Target, the cyanobacterial UPF0102 protein GM3708_362: MENIGHLGEKVIAQWLIRKGYDILYFRWRCRWGEIDLIAKDNKSDILIFIEVKTRKIRNWDSDGIFAINDTKQEKLLLTAETFLSENSSFSNLNCRFDIALLNYYKKSSFNQEETTFIINDKNISYQGYQFCIIDYIENAFN

Starting design, a 70-residue minibinder: MKLSLEIEETEERIIATLTDLETGEVERVSIPRTPKNMIRLNVFRLFIKMGANSEQFEKHRKQIKRFLKR

Here is the predicted structure of the unmutated complex.
């Protein structure tokens, strides 16, 4: 079973697909860092770099800041710049960074049918977990 | 390659124009004024679109950084 962060990324990816996005990459990495998801909004022709924050329900009250500190933002920007350098065909698209915020809990009884995605708006069951998309913040960097 | 970067701002938007002074080629972007880091990223992609390398972008990085601090 994948770790919970990987599952959260797949949950966001599936949610974005249902909104009409193409998912281009998971965990795209270079020497500067890693971007959790890279997607394209086909309606607006925007390239989107997405950070996914997945937290257990009830853990948000201690460290639940939604902002990304300056050091992390710099690494994410350098990573995105490297992506554009290596994939220059995407340079035609306006770019943005988004933050997806998830919480989850492990379901008390495992349903084998939950090996697929069961999506009801912002509530997604997957792999024995219940996820909730708390917020999706477009243009989230300072 | 000799590049000139102009950054104009309006109340709501930034308009960045990158010109190749040797060929006259121009690349432009119009983006919201905020967040400022997205200005950096979208200006960077103009350099990629123009075919510039990272050294050429680095010459302009200080100009962009000073603009964003205003």

The site combines a target helix running through Gln73, Glu81 and Leu84, the strand residues Phe49, Cys95 and Phe97, and loops around Asn94 and Phe141. The binder lays its first helix across this surface. Its Met38, Leu41 and Phe44 make largely nonpolar contacts, its Arg40 pairs with target glutamates, and its Asn37, Asn42 and Arg45 form hydrogen bonds.

All structures and outcomes here are computed rather than measured, with each mutation's effect inferred from how a structure prediction model scores the interface.

## Mutant 1: L41K, F44L

With L41K and F44L, the mutant scores far below the starting design, which remains the current lead. Binder Leu41 normally sits among target Phe49, Ala80, Glu81, Leu84 and Cys95, while binder Phe44 covers target Glu81 and Leu84. The mutant cannot be placed reliably. Burying a charged lysine in a mostly nonpolar pocket is a likely cost, though the lost ring may also matter.

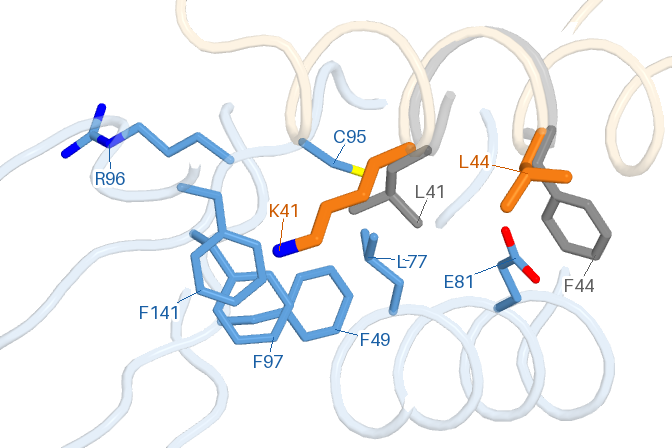
L41K and F44L overlaid on the starting pose near target Phe49, Glu81 and Cys95, with old side chains gray, new ones orange and target residues blue. Each close-up shows one of several predicted models, with close polar atoms joined by dashes; only those that persist from model to model count as bonds in the text.

## Mutant 2: I31V, L41F

The pair I31V and L41F is predicted to be deleterious. Binder Ile31, on the third strand, only grazes target Asn94, so the pocket residue Leu41 is the likelier cause. Phenylalanine keeps the hydrophobic character, but its rigid ring may fit less well than leucine's branched tip. No dependable pose is available to check this.

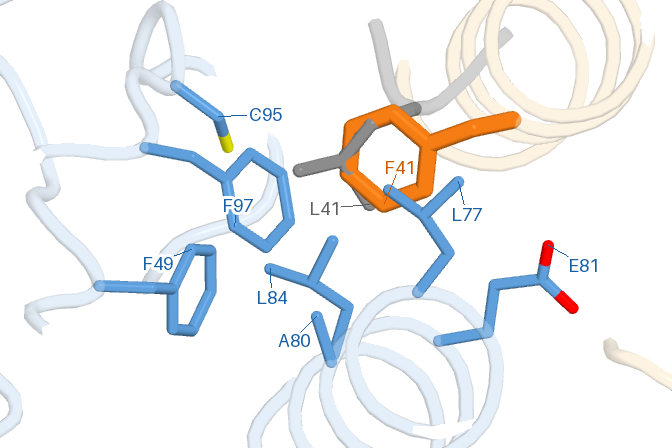
L41F among target Phe49, Ala80, Leu84 and Cys95.

## Mutant 3: M38L, N42Q

Combining M38L with N42Q gives a mutant that scores far below the current lead, and its placement is uncertain. In the lead, binder Met38 lies against target Arg96, Phe97 and Phe141, and binder Asn42 hydrogen-bonds to the backbone of target Cys95. Both mutations conserve chemistry but alter shape: leucine branches, and glutamine carries its amide one carbon farther out. Either could spoil a close fit.

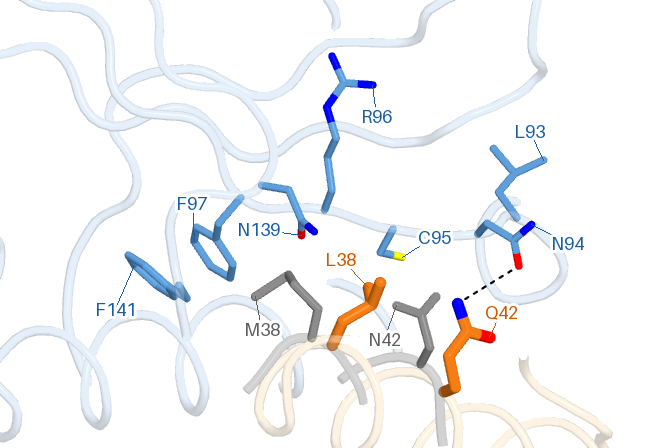
M38L and N42Q beside target Cys95, Arg96, Phe97 and Phe141.

## Mutant 4: R45L, R61N

R45L with R61N is predicted to be strongly deleterious. Binder Arg45 hydrogen-bonds to target Asn94 and the backbone of Ser91 and Leu93, whereas Arg61, on the binder's second helix, has no consistent partner. A leucine side chain cannot donate hydrogen bonds, which plausibly explains why no convincing complex emerges.

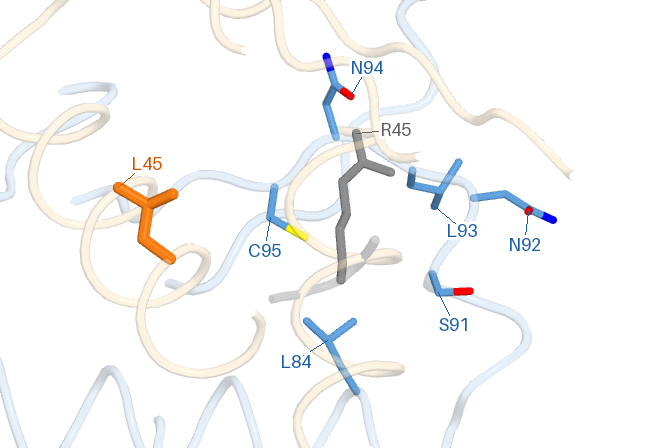
R45L superposed on the lead's pose, with target Ser91, Leu93 and Asn94.

## Mutant 5: P35Q, I48V

The mutant carrying P35Q and I48V scores above the starting design and becomes the current lead, so both mutations carry forward. Binder Val48 keeps isoleucine's contacts with target Ser88 and Ser91 but trades Ser85 for the nonpolar Leu84. In the binder loop before the first helix, Gln35 retains target Asn139 and gives up proline's contacts with Phe141 and Asn142.

Other residues adjust. Binder Asn37 loses its hydrogen bond to target Gln73 and gains one to the Phe141 backbone, binder Met38 reaches target Asn139, and binder Arg61 forms a salt bridge with target Glu74. A more flexible loop or a smaller side chain at 48 may let the helix settle differently, but their contributions cannot be separated.

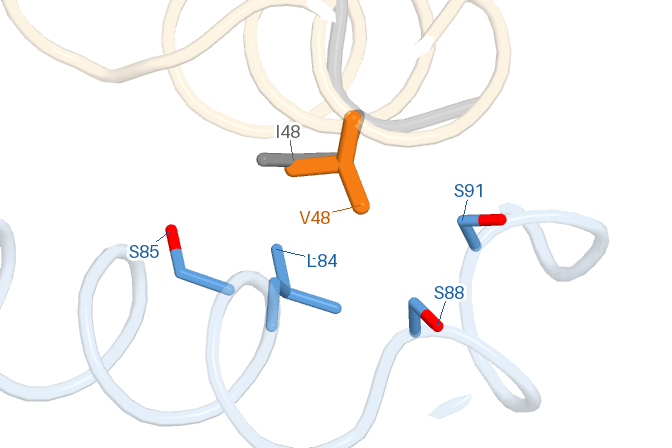
I48V next to target Leu84, Ser85, Ser88 and Ser91.

## Mutant 6: R45L, F57N

On the new lead, R45L plus F57N is predicted to be strongly deleterious. Phe57, on the binder's second helix, only brushes target Glu81, although it may support the binder's own fold. As in mutant 4, no trustworthy pose results, and the shared loss of binder Arg45 and its hydrogen bonds is the simplest explanation.

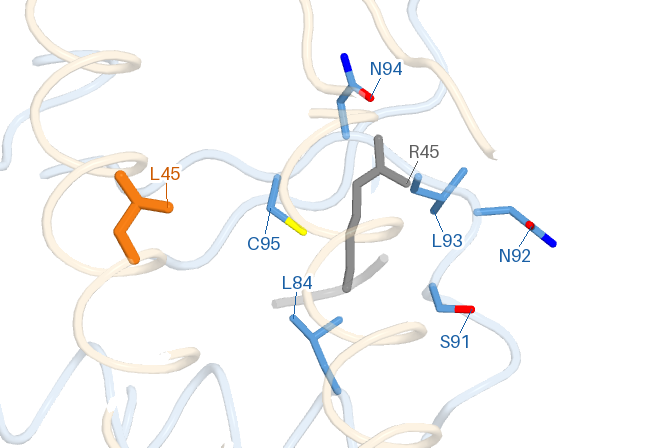
R45L laid onto the current lead's pose, facing target Ser91 through Cys95.

## Mutant 7: N37F, M38A

Together, N37F and M38A are predicted to be strongly beneficial, and this mutant becomes the current lead. Binder Asn37 hydrogen-bonds to the backbone of target Asn139 and Phe141. Phe37 instead spreads over target Gln73, Leu77, Phe97 and Phe141, while its backbone bonds to Asn142. Binder Ala38 gives up methionine's packing and only skims target Cys95.

Binder Lys36 also gains a backbone hydrogen bond to target Asn142, and binder Leu41 now reaches target Phe97. A ring appears to suit this aromatic and aliphatic patch, and shrinking its neighbour may give it room, though neither mutation is tested alone.

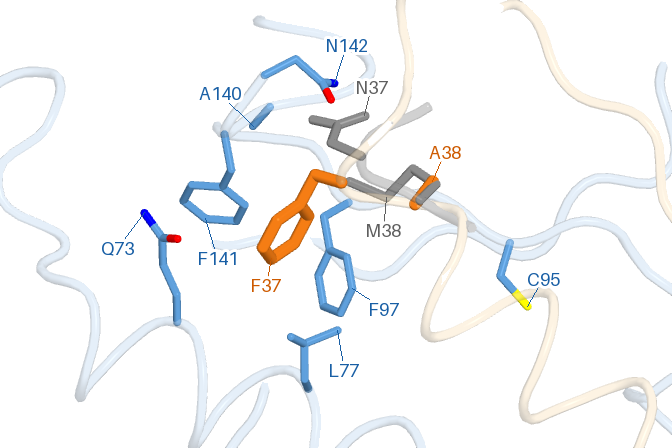
N37F and M38A with target Gln73, Leu77, Phe97 and Phe141.

## Mutant 8: F37L, F44I

F37L paired with F44I scores far below the current lead. The mutations remove the binder's rings from the target's Phe97 and Phe141 patch and from the helical surface at Glu81 and Leu84. Smaller aliphatic side chains probably cover these surfaces less fully, but the modelled arrangement is too uncertain to show it.

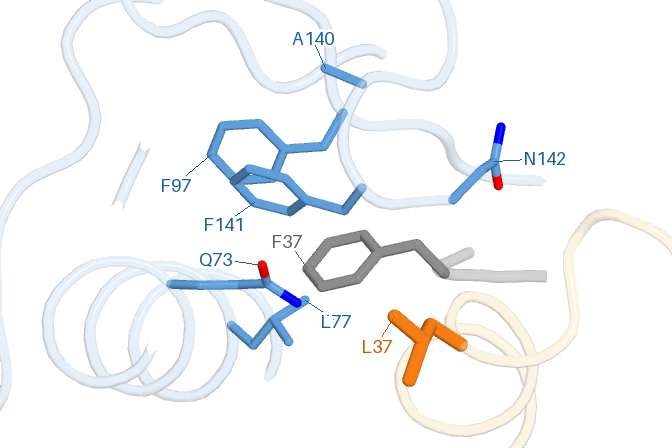
F37L near target Leu77, Phe97 and Phe141.

## Mutant 9: Q35R, R45K

A strongly deleterious effect is predicted for Q35R with R45K. Binder Lys45 still hydrogen-bonds to target Asn94 and the Leu93 backbone, but not to the Ser91 backbone. Binder residue 35 moves from target Asn139 to Asn142, and binder Lys36 and Phe37 lose their backbone bonds to that residue. Lysine's amine may be unable to span the acceptors that arginine's broad guanidinium reaches, although the rearranged loop could cost as much.

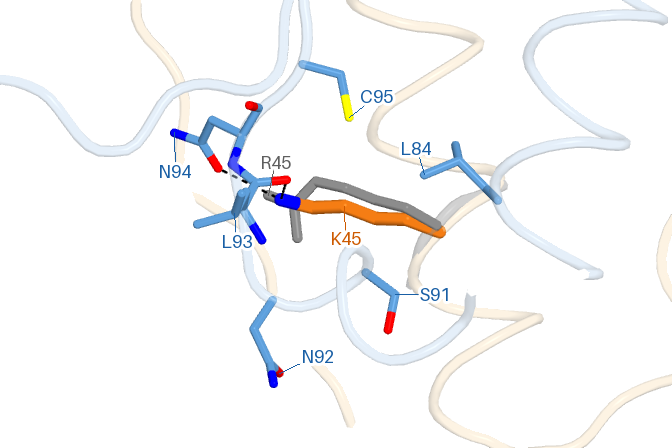
R45K beside target Ser91, Leu93 and Asn94.

## Mutant 10: R45A, F57L

With R45A and F57L, the design scores below the current lead. Binder Ala45 touches target Ser91 but makes none of arginine's hydrogen bonds. Binder Leu57 has no stable target contact, while binder Arg61 gains a salt bridge to target Glu81. That bridge may offset part of the loss, but the contacts do not clearly explain why this mutant suffers less than the one with lysine at 45.

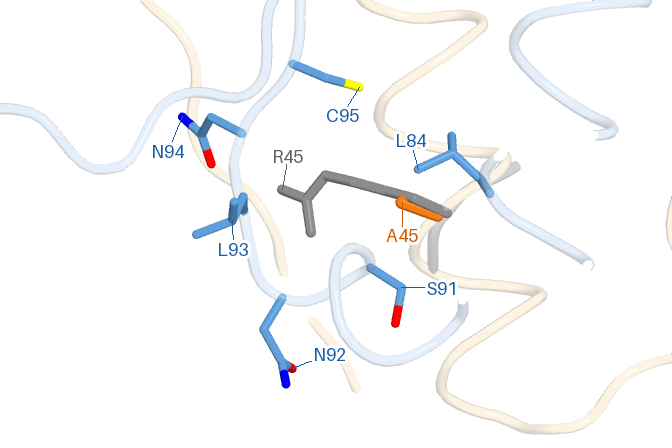
R45A with target Leu84 and Ser91 through Cys95.

## Mutant 11: Q35Y, F37N

Q35Y and F37N are jointly predicted to be deleterious. Binder Tyr35 rests on and hydrogen-bonds to target Arg96. The restored binder Asn37 bonds to the backbone of target Asn139 but leaves the patch that the ring covers. Binder Leu41 shifts too, gaining target Leu77 and losing Glu81, Leu84 and Cys95. The new polar contacts seem not to repay the lost packing.

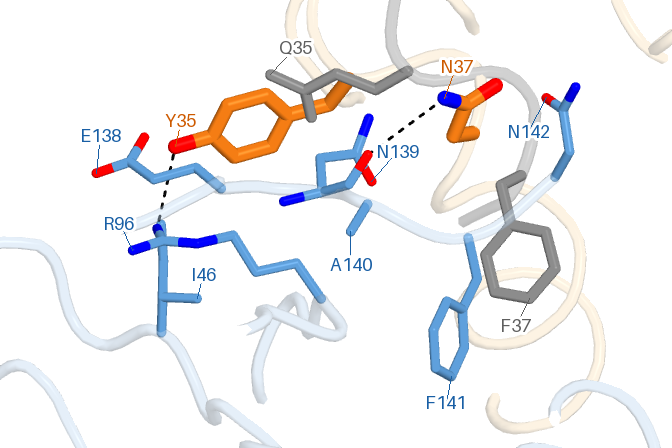
F37N and Q35Y near target Arg96, Asn139, Phe141 and Asn142.

## Mutant 12: Q35F, R40M

The Q35F, R40M mutant scores far below the current lead. Binder Met40 keeps arginine's contact with target Leu77 but cannot form its salt bridges to Glu74 and Glu81. Binder Phe35 adds packing against target Arg96, while the backbone bonds from binder Lys36 and Phe37 to target Asn142 disappear. Removing a positive charge beside the glutamates is a plausible cost, even though binder Arg61 picks up target Glu81.

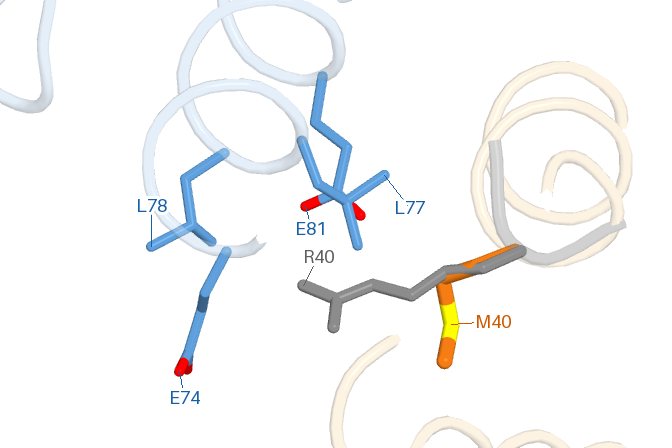
R40M opposite target Glu74, Leu77, Leu78 and Glu81.

## Mutant 13: F37P, V48E

Introducing F37P and V48E is predicted to be highly deleterious. Binder Pro37 touches target Phe141 and Asn142 but no longer reaches Gln73, Leu77 or Phe97, and proline has no backbone NH to donate. Binder Glu48 hydrogen-bonds to target Ser85 in place of valine's packing on Leu84, Ser88 and Ser91. The helix thus loses nonpolar contact near both ends, which likely accounts for the drop.

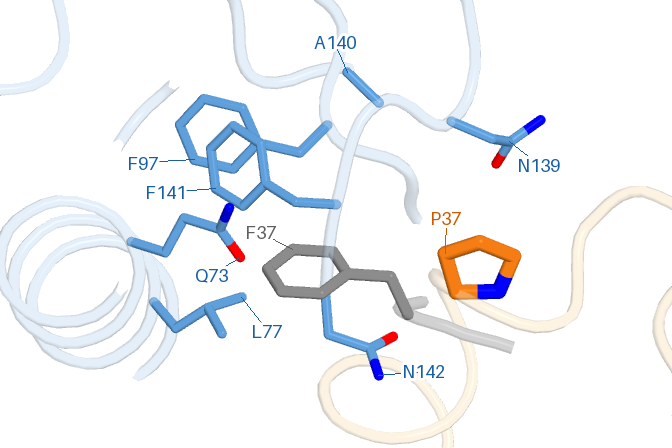
F37P with target Leu77, Phe97, Phe141 and Asn142.

## Mutant 14: L41W, V48N

L41W combined with V48N scores far below the current lead and yields no credible pose. Tryptophan is probably too bulky for the pocket lined by target Phe49, Ala80 and Cys95, in keeping with the phenylalanine result at binder position 41. Asparagine at binder position 48 also puts a polar amide where valine meets target Leu84.

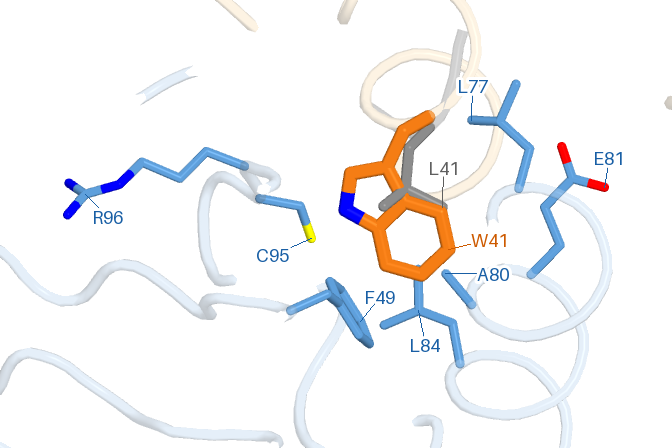
L41W overlaid on the lead's pose among target Phe49, Ala80, Leu84 and Cys95.

## Mutant 15: V29I, F44L

For V29I with F44L, the prediction is strongly deleterious. Val29, on the binder's third strand, has only a glancing contact with target Asn94, so suspicion falls on binder Phe44. Its flat ring may cover target Glu81 and Leu84 in a way that leucine cannot. The mutant's pose is unresolved, but this reading agrees with mutants 1 and 8.

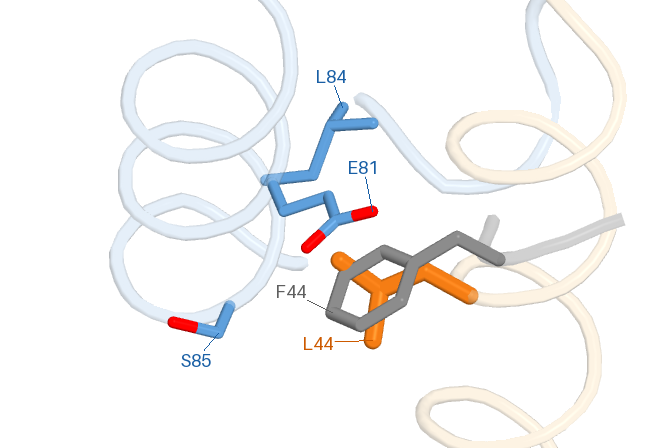
F44L against target Glu81, Leu84 and Ser85.

## Mutant 16: K36F, R45E

The mutant with K36F and R45E scores far below the current lead, with no reliable placement. Binder Lys36 bonds to target Asn142 through its backbone, which phenylalanine could in principle also do. Glutamate at binder position 45 is the likelier problem, since it replaces a hydrogen bond donor with a negative charge facing the target's backbone carbonyls.

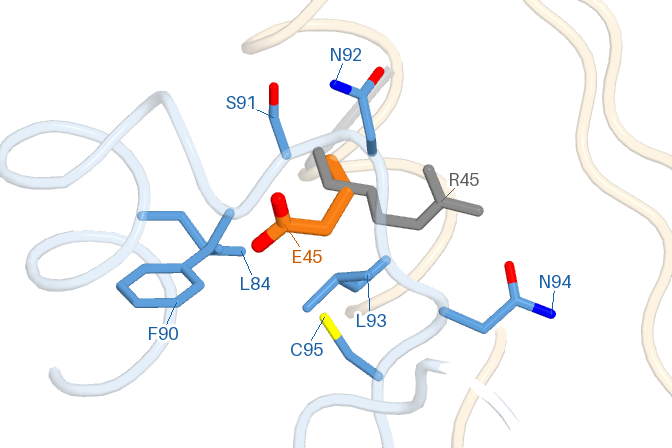
R45E superposed on the lead's pose beside target Ser91, Leu93 and Asn94.

## Mutant 17: T34Q, V48Y

T34Q together with V48Y is predicted to be highly deleterious. Thr34, in the binder loop, scarcely meets target Asn142, whereas binder Val48 nestles against target Leu84, Ser88 and Ser91. Tyrosine may be too large for that spot, although no well-defined complex is available to confirm a clash.

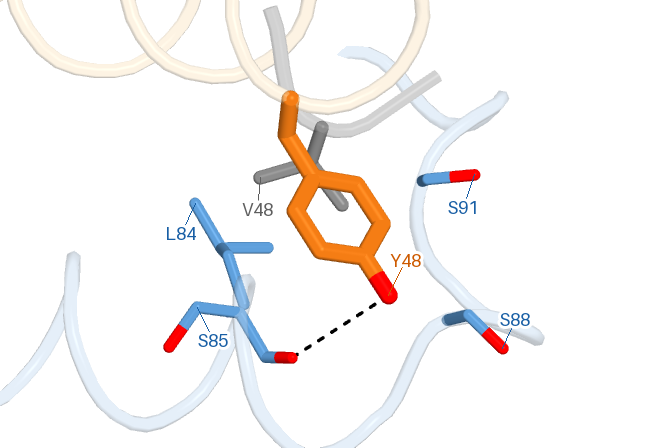
V48Y near target Leu84, Ser85, Ser88 and Ser91.

## Overall best design

Mutant 7 is the best of the series. It carries P35Q, N37F, M38A and I48V, scores far above the starting design, and has a confidently predicted interface.

Its sequence: MKLSLEIEETEERIIATLTDLETGEVERVSIPRTQKFAIRLNVFRLFVKMGANSEQFEKHRKQIKRFLKR

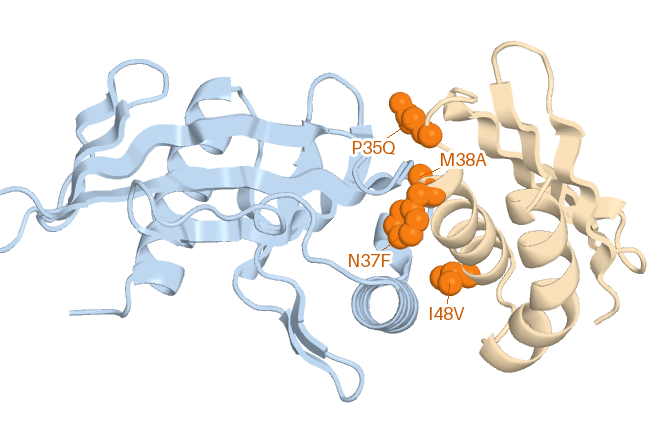
The whole final complex, with the target pale blue, the binder pale orange and the side chains changed by P35Q, N37F, M38A and I48V as orange spheres.

## What this target wants from a binder

The predictions favor a helix with a closely fitted hydrophobic face and polar anchors along its edges. Because every mutant changes two residues, preferences at single positions remain inferences.

On the hydrophobic face, they favor phenylalanine at binder position 37, against target Leu77, Phe97 and Phe141, accompanied by a small residue at binder position 38. Binder Leu41 suits the pocket by target Phe49 and Cys95, and binder Phe44 suits target Glu81 and Leu84. A compact valine at binder position 48 does well in combination with glutamine at 35.

At the edges, the predictions favor binder Arg40 between target Glu74 and Glu81, and binder Arg45 donating hydrogen bonds to target Ser91, Leu93 and Asn94. The best design also keeps binder Asn42 on the backbone of target Cys95, and the backbone of binder residues 36 and 37 bonded to target Asn142.

In the binder, the predictions argue against charge or large rings at 41, non-aromatic residues at 37 and 44, polar or bulky residues at 48, and the loss of either anchoring arginine. Even conservative substitutions appear in mutants that score far below the lead, so side-chain shape and reach seem to matter as much as chemical class.